# Mutating a minibinder against a Hahella tetratricopeptide repeat protein

Target, a tetratricopeptide repeat protein from Hahella (possibly one domain): MMDLSLFEGDELLALARLDVDAKRIDEALAKLKRAYQLPEFPPEVESLLAKIYAQLDLLERASFHYESFLARETKAVLERFQYGMVQFEQGIKDRALQVWAEVLEDEPTHPPSLFYASLANVELGNENEARRLIDILLKSAPVDNLYFNRAKTLLQDLDGRRSQAESMSDLKEADHLYN

Starting minibinder: MKIEELKEEVKKAAEQTIKFLLESGDPEQAEKLLKYTEEVLEEVDDDDDDDDDKLELLKEFNFMIDRIYFFNPGEK

Co-folded model of the target and the binder:
Amino acid sequence: MMDLSLFEGDELLALARLDVDAKRIDEALAKLKRAYQLPEFPPEVESLLAKIYAQLDLLERASFHYESFLARETKAVLERFQYGMVQFEQGIKDRALQVWAEVLEDEPTHPPSLFYASLANVELGNENEARRLIDILLKSAPVDNLYFNRAKTLLQDLDGRRSQAESMSDLKEADHLYN
Amino acid sequence: MKIEELKEEVKKAAEQTIKFLLESGDPEQAEKLLKYTEEVLEEVDDDDDDDDDKLELLKEFNFMIDRIYFFNPGEK
């Protein structure tokens, strides 16, 4: 067992990435947690901590490290998207939408962000915004893209809900006319 | 039918993620995902639950598949 106190933050990160490649997640985590305690360390120590904690379903710890990472790396689109996933999984849908809107400012056609923002809007009752985001996705993503297919399914679900509501309105209108 | 389309989406998402896991050198997780996907699809086919419960199960499974990809600590 090497004495980890001999290594700097970037060296601990390099060793932790080797542990990840070898599927030794607990050893990677030990090295990253030590690096995190140092006065200086690469920002990627925190993004890797955040991913590992999210993978382990430790969402509060993941959220903390995503927030800390994004404070240093404001243009990290992938990690900002992932932070939105953590917020969404925690049930904080309005925050997840805010985070994904920031991703879409930098990458307006990012398919995962378009899809999950549309899904969160459906769950919050914002059907028009969900449809707007789906439309962007269907016009910009390749037809064999995973999120293209998921967006089509979500749109069909929304159209089915609209048709059902219109059928109920039509029945009430017809009843009114004959009574 | 929405369920049959969502089942096909789940199969495609699982297949893509299994390929990613194999290319990343994680055949154990790839095998687990394969078995889990087969179990979920069989449950949806054989279960007499209503369509809303089946849809919810498939949507939750799609999210879990995405978690495997996006929270993978390996470099892509």
């Amino acid at each position: 067992m090497m004495d980890l106190s001999l290594f700097e933050g970037d060296e601990l990160l390099a060793l932790a990435r080797l542990d990840v490649d070898a599927k030794r997640i607990d050893e990677a985590l030990a090295k990253l947690k030590r690096a995190y305690q140092l006065p200086e360390f690469p920002p990627e120590v925190e993004s890797l901590l955040a991913k590992i904690y999210a993978q382990l379903d430790l969402l509060e710890r993941a959220s903390f490290h995503y927030e800390s990472f994004l404070a240093r790396e404001t243009k990290a689109v992938l990690e900002r998207f992932q932070y939105g996933m953590v917020q969404f999984e925690q049930g904080i849908k309005d925050r997840a939408l805010q985070v994904w809107a920031e991703v879409l400012e930098d990458e307006p056609t990012h398919p995962p962000s378009l899809f999950y923002a549309s899904l969160a809007n459906v769950e919050l009752g914002n059907e028009n915004e969900a449809r707007r985001l789906i439309d962007i996705l269907l016009k910009s993503a390749p037809v064999d893209n995973l999120y293209f297919n998921r967006a089509k399914t979500l749109l069909q679900d929304l159209d089915g809900r609209r048709s059902q509501a219109e059928s109920m309105s039509d029945l009430k209108e017809a009843d009114h006319l004959y009574n | 039918m929405k369920i049959e389309e969502l089942k096909e989406e789940v199969k495609k998402a699982a297949e893509q993620t299994i390929k990613f896991l194999l290319e990343s050198g994680d055949p154990e997780q790839a095998e687990k995902l394969l078995k889990y996907t087969e179990e979920v699809l069989e449950e949806v086919d054989d279960d007499d639950d209503d369509d809303d419960d089946k849809l919810e199960l498939l949507k939750e499974f799609n999210f879990m598949i995405d978690r495997i990809y996006f929270f993978n600590p390996g470099e892509k």

Every structure and binding outcome here is a computational prediction rather than a measurement.

## Mutant 1

Problem: What follows from mutating binder aspartate 66 to threonine, glycine 74 to glutamate and glutamate 75 to isoleucine?

Solution: Predicted binding weakens greatly, so the starting design remains the parent. Thr66 keeps a hydrogen bond to target Tyr116 but loses aspartate's bonds to Tyr147 and Arg150. Glu74 pairs with target Lys23 but approaches the like-charged Asp21, while Ile75 only grazes the target. The binder shifts, and no mutation can be singled out.

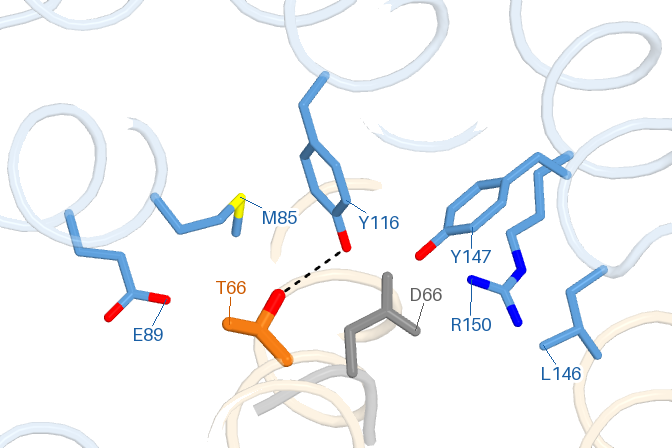
Aspartate 66 to threonine near Tyr116, Tyr147 and Arg150, with the old side chain gray, the new orange and target residues blue. In every panel, a dashed line is a polar contact in that particular model; only those that persist from model to model count as bonds in the text.

## Mutant 2

Problem: How does binder serine 24 to asparagine fare?

Solution: Predicted binding is essentially unchanged, and the parent stays. Both residues hydrogen-bond to target Lys23 through their backbone, which probably explains the tolerance.

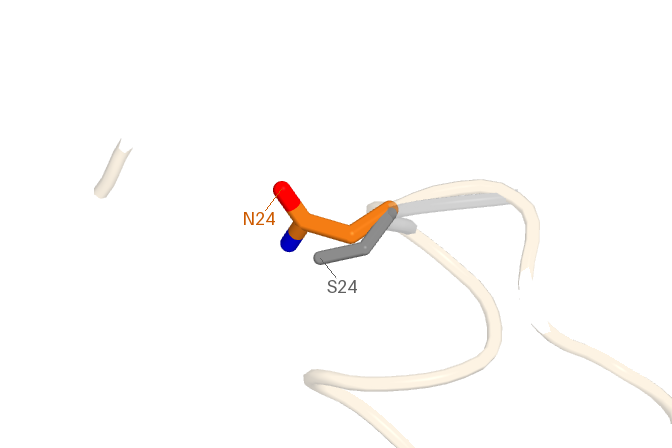
Serine 24 to asparagine, with no target residue near enough to draw.

## Mutant 3

Problem: What about phenylalanine 63 to asparagine, aspartate 66 to valine and phenylalanine 70 to methionine, all in binder helix 3?

Solution: The combination is computed to be highly unfavorable and yields no reliable complex. In the parent, Phe63 rests against target Met85, Phe88, Glu89 and Tyr116, and Phe70 against Leu78, Phe81, Met85 and Pro112. Both rings and Asp66's polar bonds go together, so their shares are unknown.

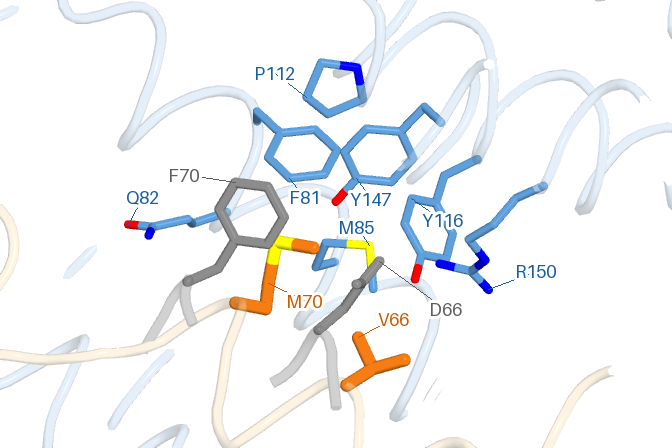
Phenylalanine 70 to methionine and aspartate 66 to valine, near target Phe81, Met85 and Tyr116.

## Mutant 4

Problem: What comes of binder glutamine 16 to asparagine, phenylalanine 70 to isoleucine and phenylalanine 71 to leucine?

Solution: They are predicted to weaken binding severely, leaving the binder's placement uncertain. The parent's Gln16 only brushes target Leu146, whereas Phe71 lies against Ala54, Gln55, Tyr66, Gln82, Met85 and Val86. Smaller, branched side chains at 70 and 71 may fill the space poorly.

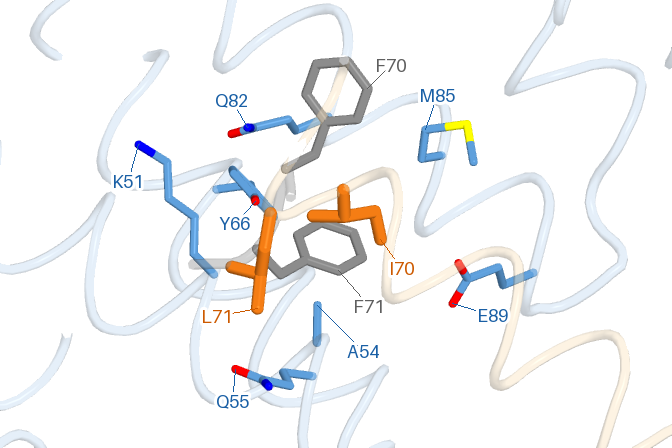
Phenylalanine 70 to isoleucine and phenylalanine 71 to leucine, near target Tyr66, Gln82 and Met85.

## Mutant 5

Problem: How does the binder respond to glutamate 9 to arginine, serine 24 to aspartate and arginine 67 to glutamine?

Solution: Computed binding falls sharply, with no dependable arrangement. Neutral glutamine cannot reproduce Arg67's salt bridges to target Asp57 and Glu89, and Arg9 would bring positive charge near target Arg150. Either could contribute.

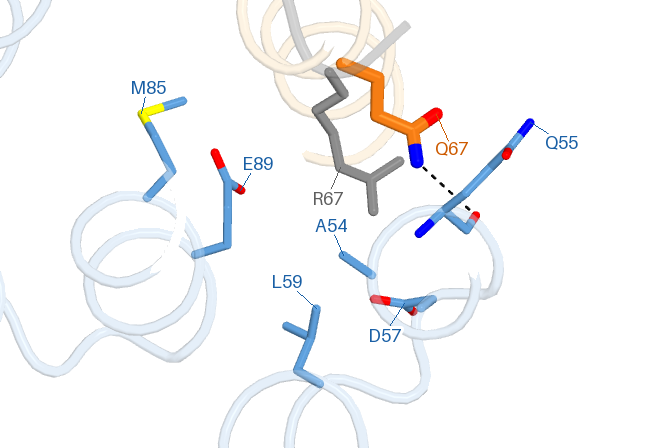
Arginine 67 to glutamine, near target Asp57 and Glu89.

## Mutant 6

Problem: What does leucine 6 to arginine do in binder helix 1?

Solution: It is predicted to weaken binding. Arg6 lies more fully against target Thr153 than leucine does, but binder Glu9 loses contact with target Asn149, and binder Phe71 with target Met85. These indirect losses may outweigh the gain.

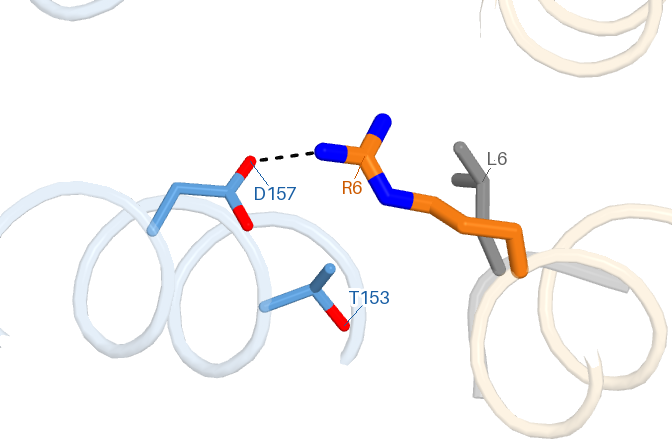
Leucine 6 to arginine, near target Thr153 and Asp157.

## Mutant 7

Problem: What is the effect of binder phenylalanine 70 to tyrosine?

Solution: This is computed to be strongly unfavorable, and no credible complex emerges. Tyrosine adds only a hydroxyl, suggesting that the greasy pocket of target Leu78, Phe81, Met85 and Pro112 lacks room or a polar partner for it.

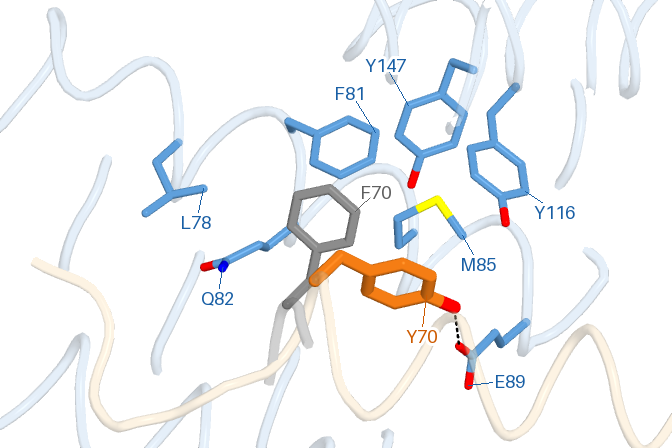
Phenylalanine 70 to tyrosine, near target Leu78, Phe81 and Met85.

## Mutant 8

Problem: And binder aspartate 66 to leucine?

Solution: Predicted binding weakens drastically, and the binding geometry becomes uncertain. Leucine can neither hydrogen-bond to target Tyr116 and Tyr147 nor pair with Arg150. The site appears to need a carboxylate, consistent with the threonine and valine mutants.

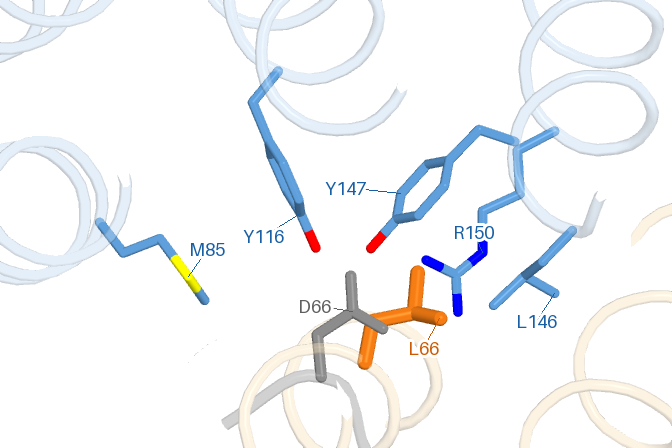
Aspartate 66 to leucine, overlaid on the parent's pose near target Tyr116, Tyr147 and Arg150.

## Mutant 9

Problem: What happens with binder glutamate 5 to serine, glutamate 9 to aspartate and arginine 67 to leucine?

Solution: The set is computed to be very unfavorable, without a trustworthy complex. Shortening residues 5 and 9 could disturb their hydrogen bonds to target Gln156 and Thr153, while Leu67 offers no charge to target Asp57 and Glu89. These effects cannot be separated here.

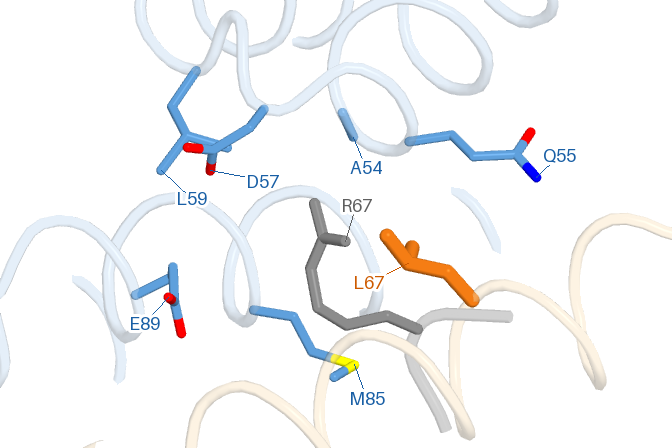
Arginine 67 to leucine, near target Asp57 and Glu89.

## Mutant 10

Problem: How does binder lysine 2 to asparagine compare?

Solution: Computed binding holds about level, and the parent is kept. The salt bridge to target Asp157 disappears, but binder Met1 settles against target Thr153 and Asp157, perhaps compensating.

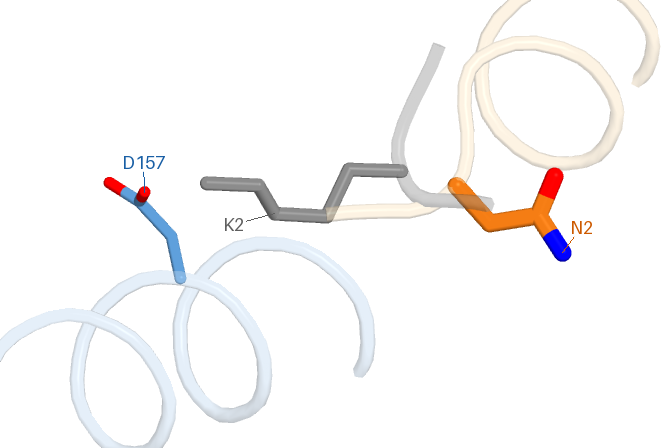
Lysine 2 to asparagine, near target Asp157.

## Mutant 11

Problem: What results from binder arginine 67 to phenylalanine?

Solution: The mutation is predicted to weaken binding. The ring touches target Ala54 and Glu89 but loses both salt bridges and arginine's hydrogen bond to the Ala54 backbone. Packing seems a poor substitute for charge at this acidic patch.

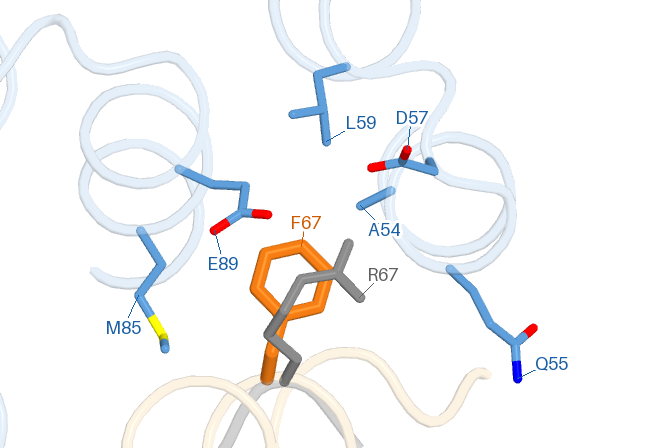
Arginine 67 to phenylalanine, near target Ala54, Asp57 and Glu89.

## Mutant 12

Problem: What about binder methionine 1 to aspartate, glutamate 9 to asparagine and arginine 67 to lysine?

Solution: Together they are predicted to strengthen binding, and this mutant becomes the parent. Lys67 keeps both salt bridges, though not the bond to target Ala54. Asn9 preserves contacts with target Asn149, Arg150 and Thr153, and Asp1 makes no lasting contact. Binder Gln16 replaces Ala13 against target Leu146. The contacts do not clearly explain the gain or identify its source.

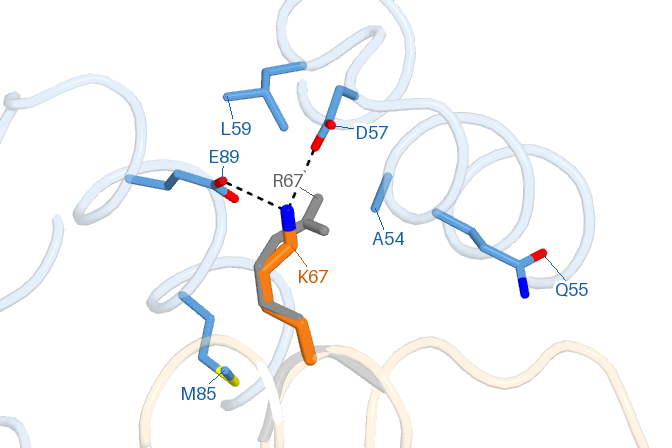
Arginine 67 to lysine, near target Asp57 and Glu89.

## Mutant 13

Problem: What does binder glutamate 5 to leucine do?

Solution: It is computed to be roughly neutral and is not carried forward. The parent's Glu5 hydrogen-bonds to target Thr153, and leucine rests against that residue instead, apparently an even trade.

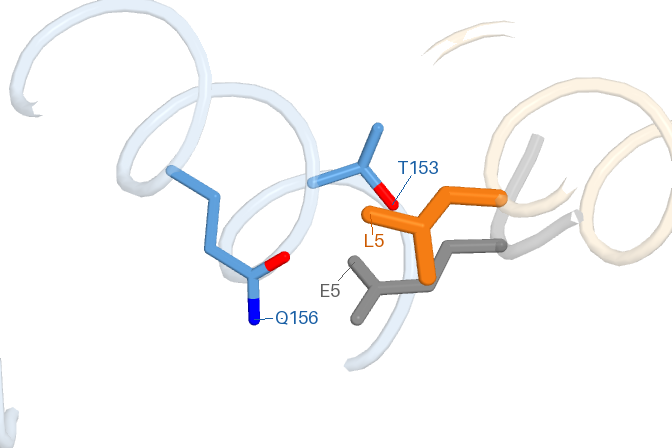
Glutamate 5 to leucine, near target Thr153 and Gln156.

## Mutant 14

Problem: How do binder glutamate 5 to lysine, serine 24 to proline and phenylalanine 70 to tyrosine fare?

Solution: They are predicted to weaken binding greatly, with no reliable placement. Tyr70 alone does the same to the starting design, making it the likeliest cause. Proline could also distort helix 1 where it meets target Lys23.

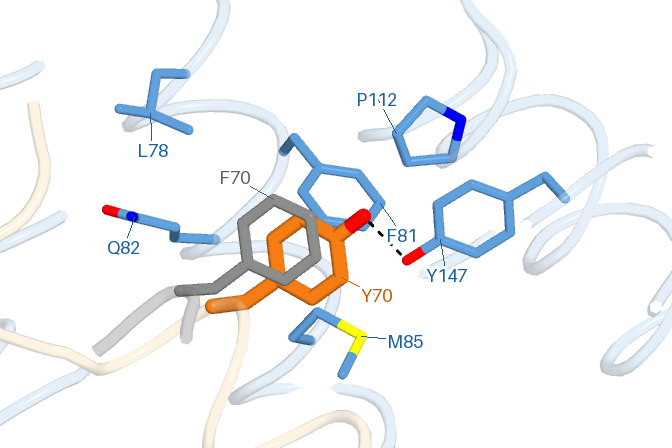
Phenylalanine 70 to tyrosine, near target Leu78, Phe81 and Pro112.

## Mutant 15

Problem: What is the effect of binder lysine 2 to valine?

Solution: It is computed to be favorable, giving a new parent. Valine gives up the salt bridge to target Asp157 but nestles against both Gln156 and Asp157. Binder Glu5 and Ala13 gain packing with target Thr153 and Leu146, and binder Asp52 pairs with target Arg161. A closer fit may explain the benefit, since asparagine here makes no lasting contact and brings no predicted gain.

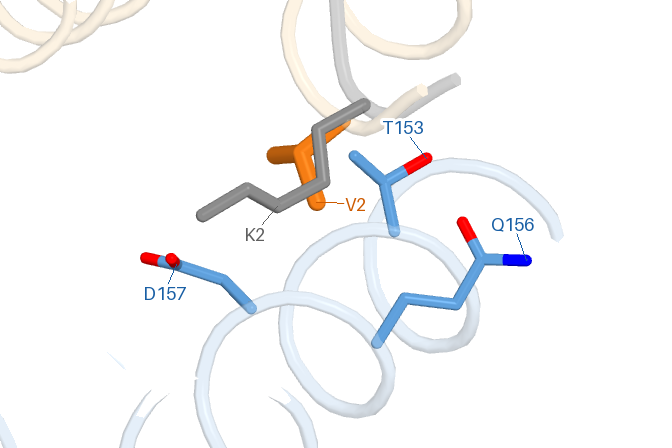
Lysine 2 to valine, near target Gln156 and Asp157.

## Mutant 16

Problem: What follows from asparagine 62 to tryptophan in binder helix 3?

Solution: Predicted binding is much weaker. Tryptophan keeps contact with target Arg150 and adds Phe115 and Thr153, but binder Val2 and Glu5 lose their packing on the target. The bulky ring may pry helix 1 away.

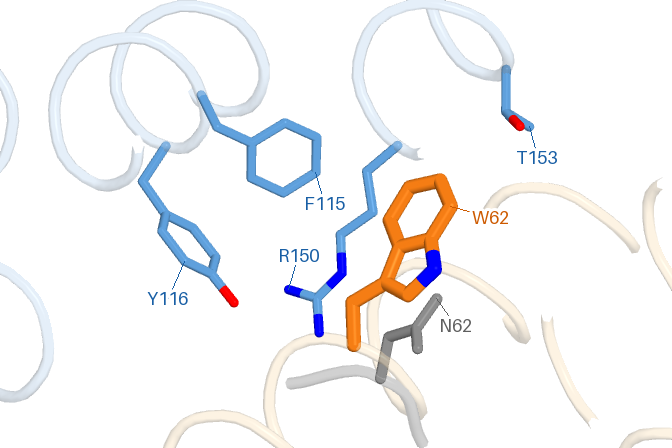
Asparagine 62 to tryptophan, near target Phe115, Arg150 and Thr153.

## Mutant 17

Problem: What comes of binder glutamate 5 to serine, glutamine 16 to lysine and glutamate 75 to glycine?

Solution: Computed binding hardly changes, so the parent stays. Ser5 adds a hydrogen bond to target Thr153, Lys16 preserves contact with target Leu146, and Gly75's backbone bonds to target Lys51. The added bonds appear to bring no net benefit.

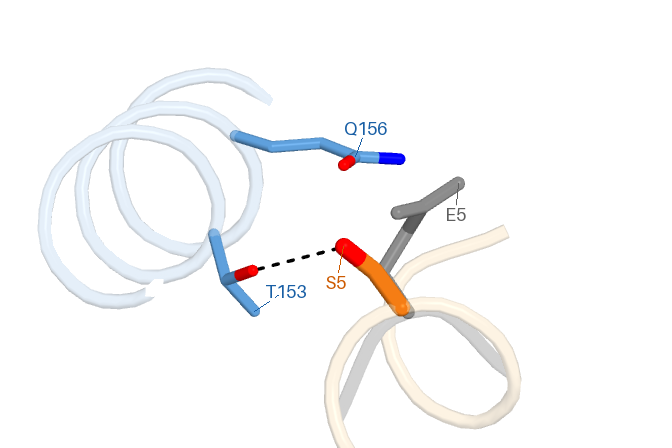
Glutamate 5 to serine, near target Thr153 and Gln156.

## What this target wants

Mutant 15, carrying Asp1, Val2, Asn9 and Lys67, is the best design, with stronger predicted binding than the start and a confidently modelled interface.

Final sequence: DVIEELKENVKKAAEQTIKFLLESGDPEQAEKLLKYTEEVLEEVDDDDDDDDDKLELLKEFNFMIDKIYFFNPGEK

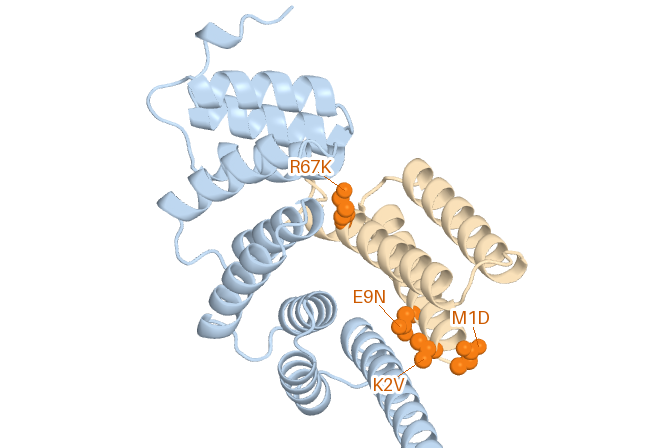
The final complex, with the target pale blue, the binder pale orange and mutated side chains as orange spheres.

The predictions favor an interface centered on binder helix 3. They support phenylalanine at 70, aspartate at 66 facing target Tyr116, Tyr147 and Arg150, and a positive side chain at 67 between target Asp57 and Glu89. Binder Phe63 and Phe71 also pack broadly around target Met85 and look worth keeping, although neither is mutated alone.

On binder helix 1, the predictions favor compact valine at 2, accept asparagine at 9 bonding to target Thr153, and tolerate some variety at 5, 16 and 24. They disfavor tyrosine at binder position 70, uncharged residues at 66 or 67, arginine at 6 and tryptophan at 62.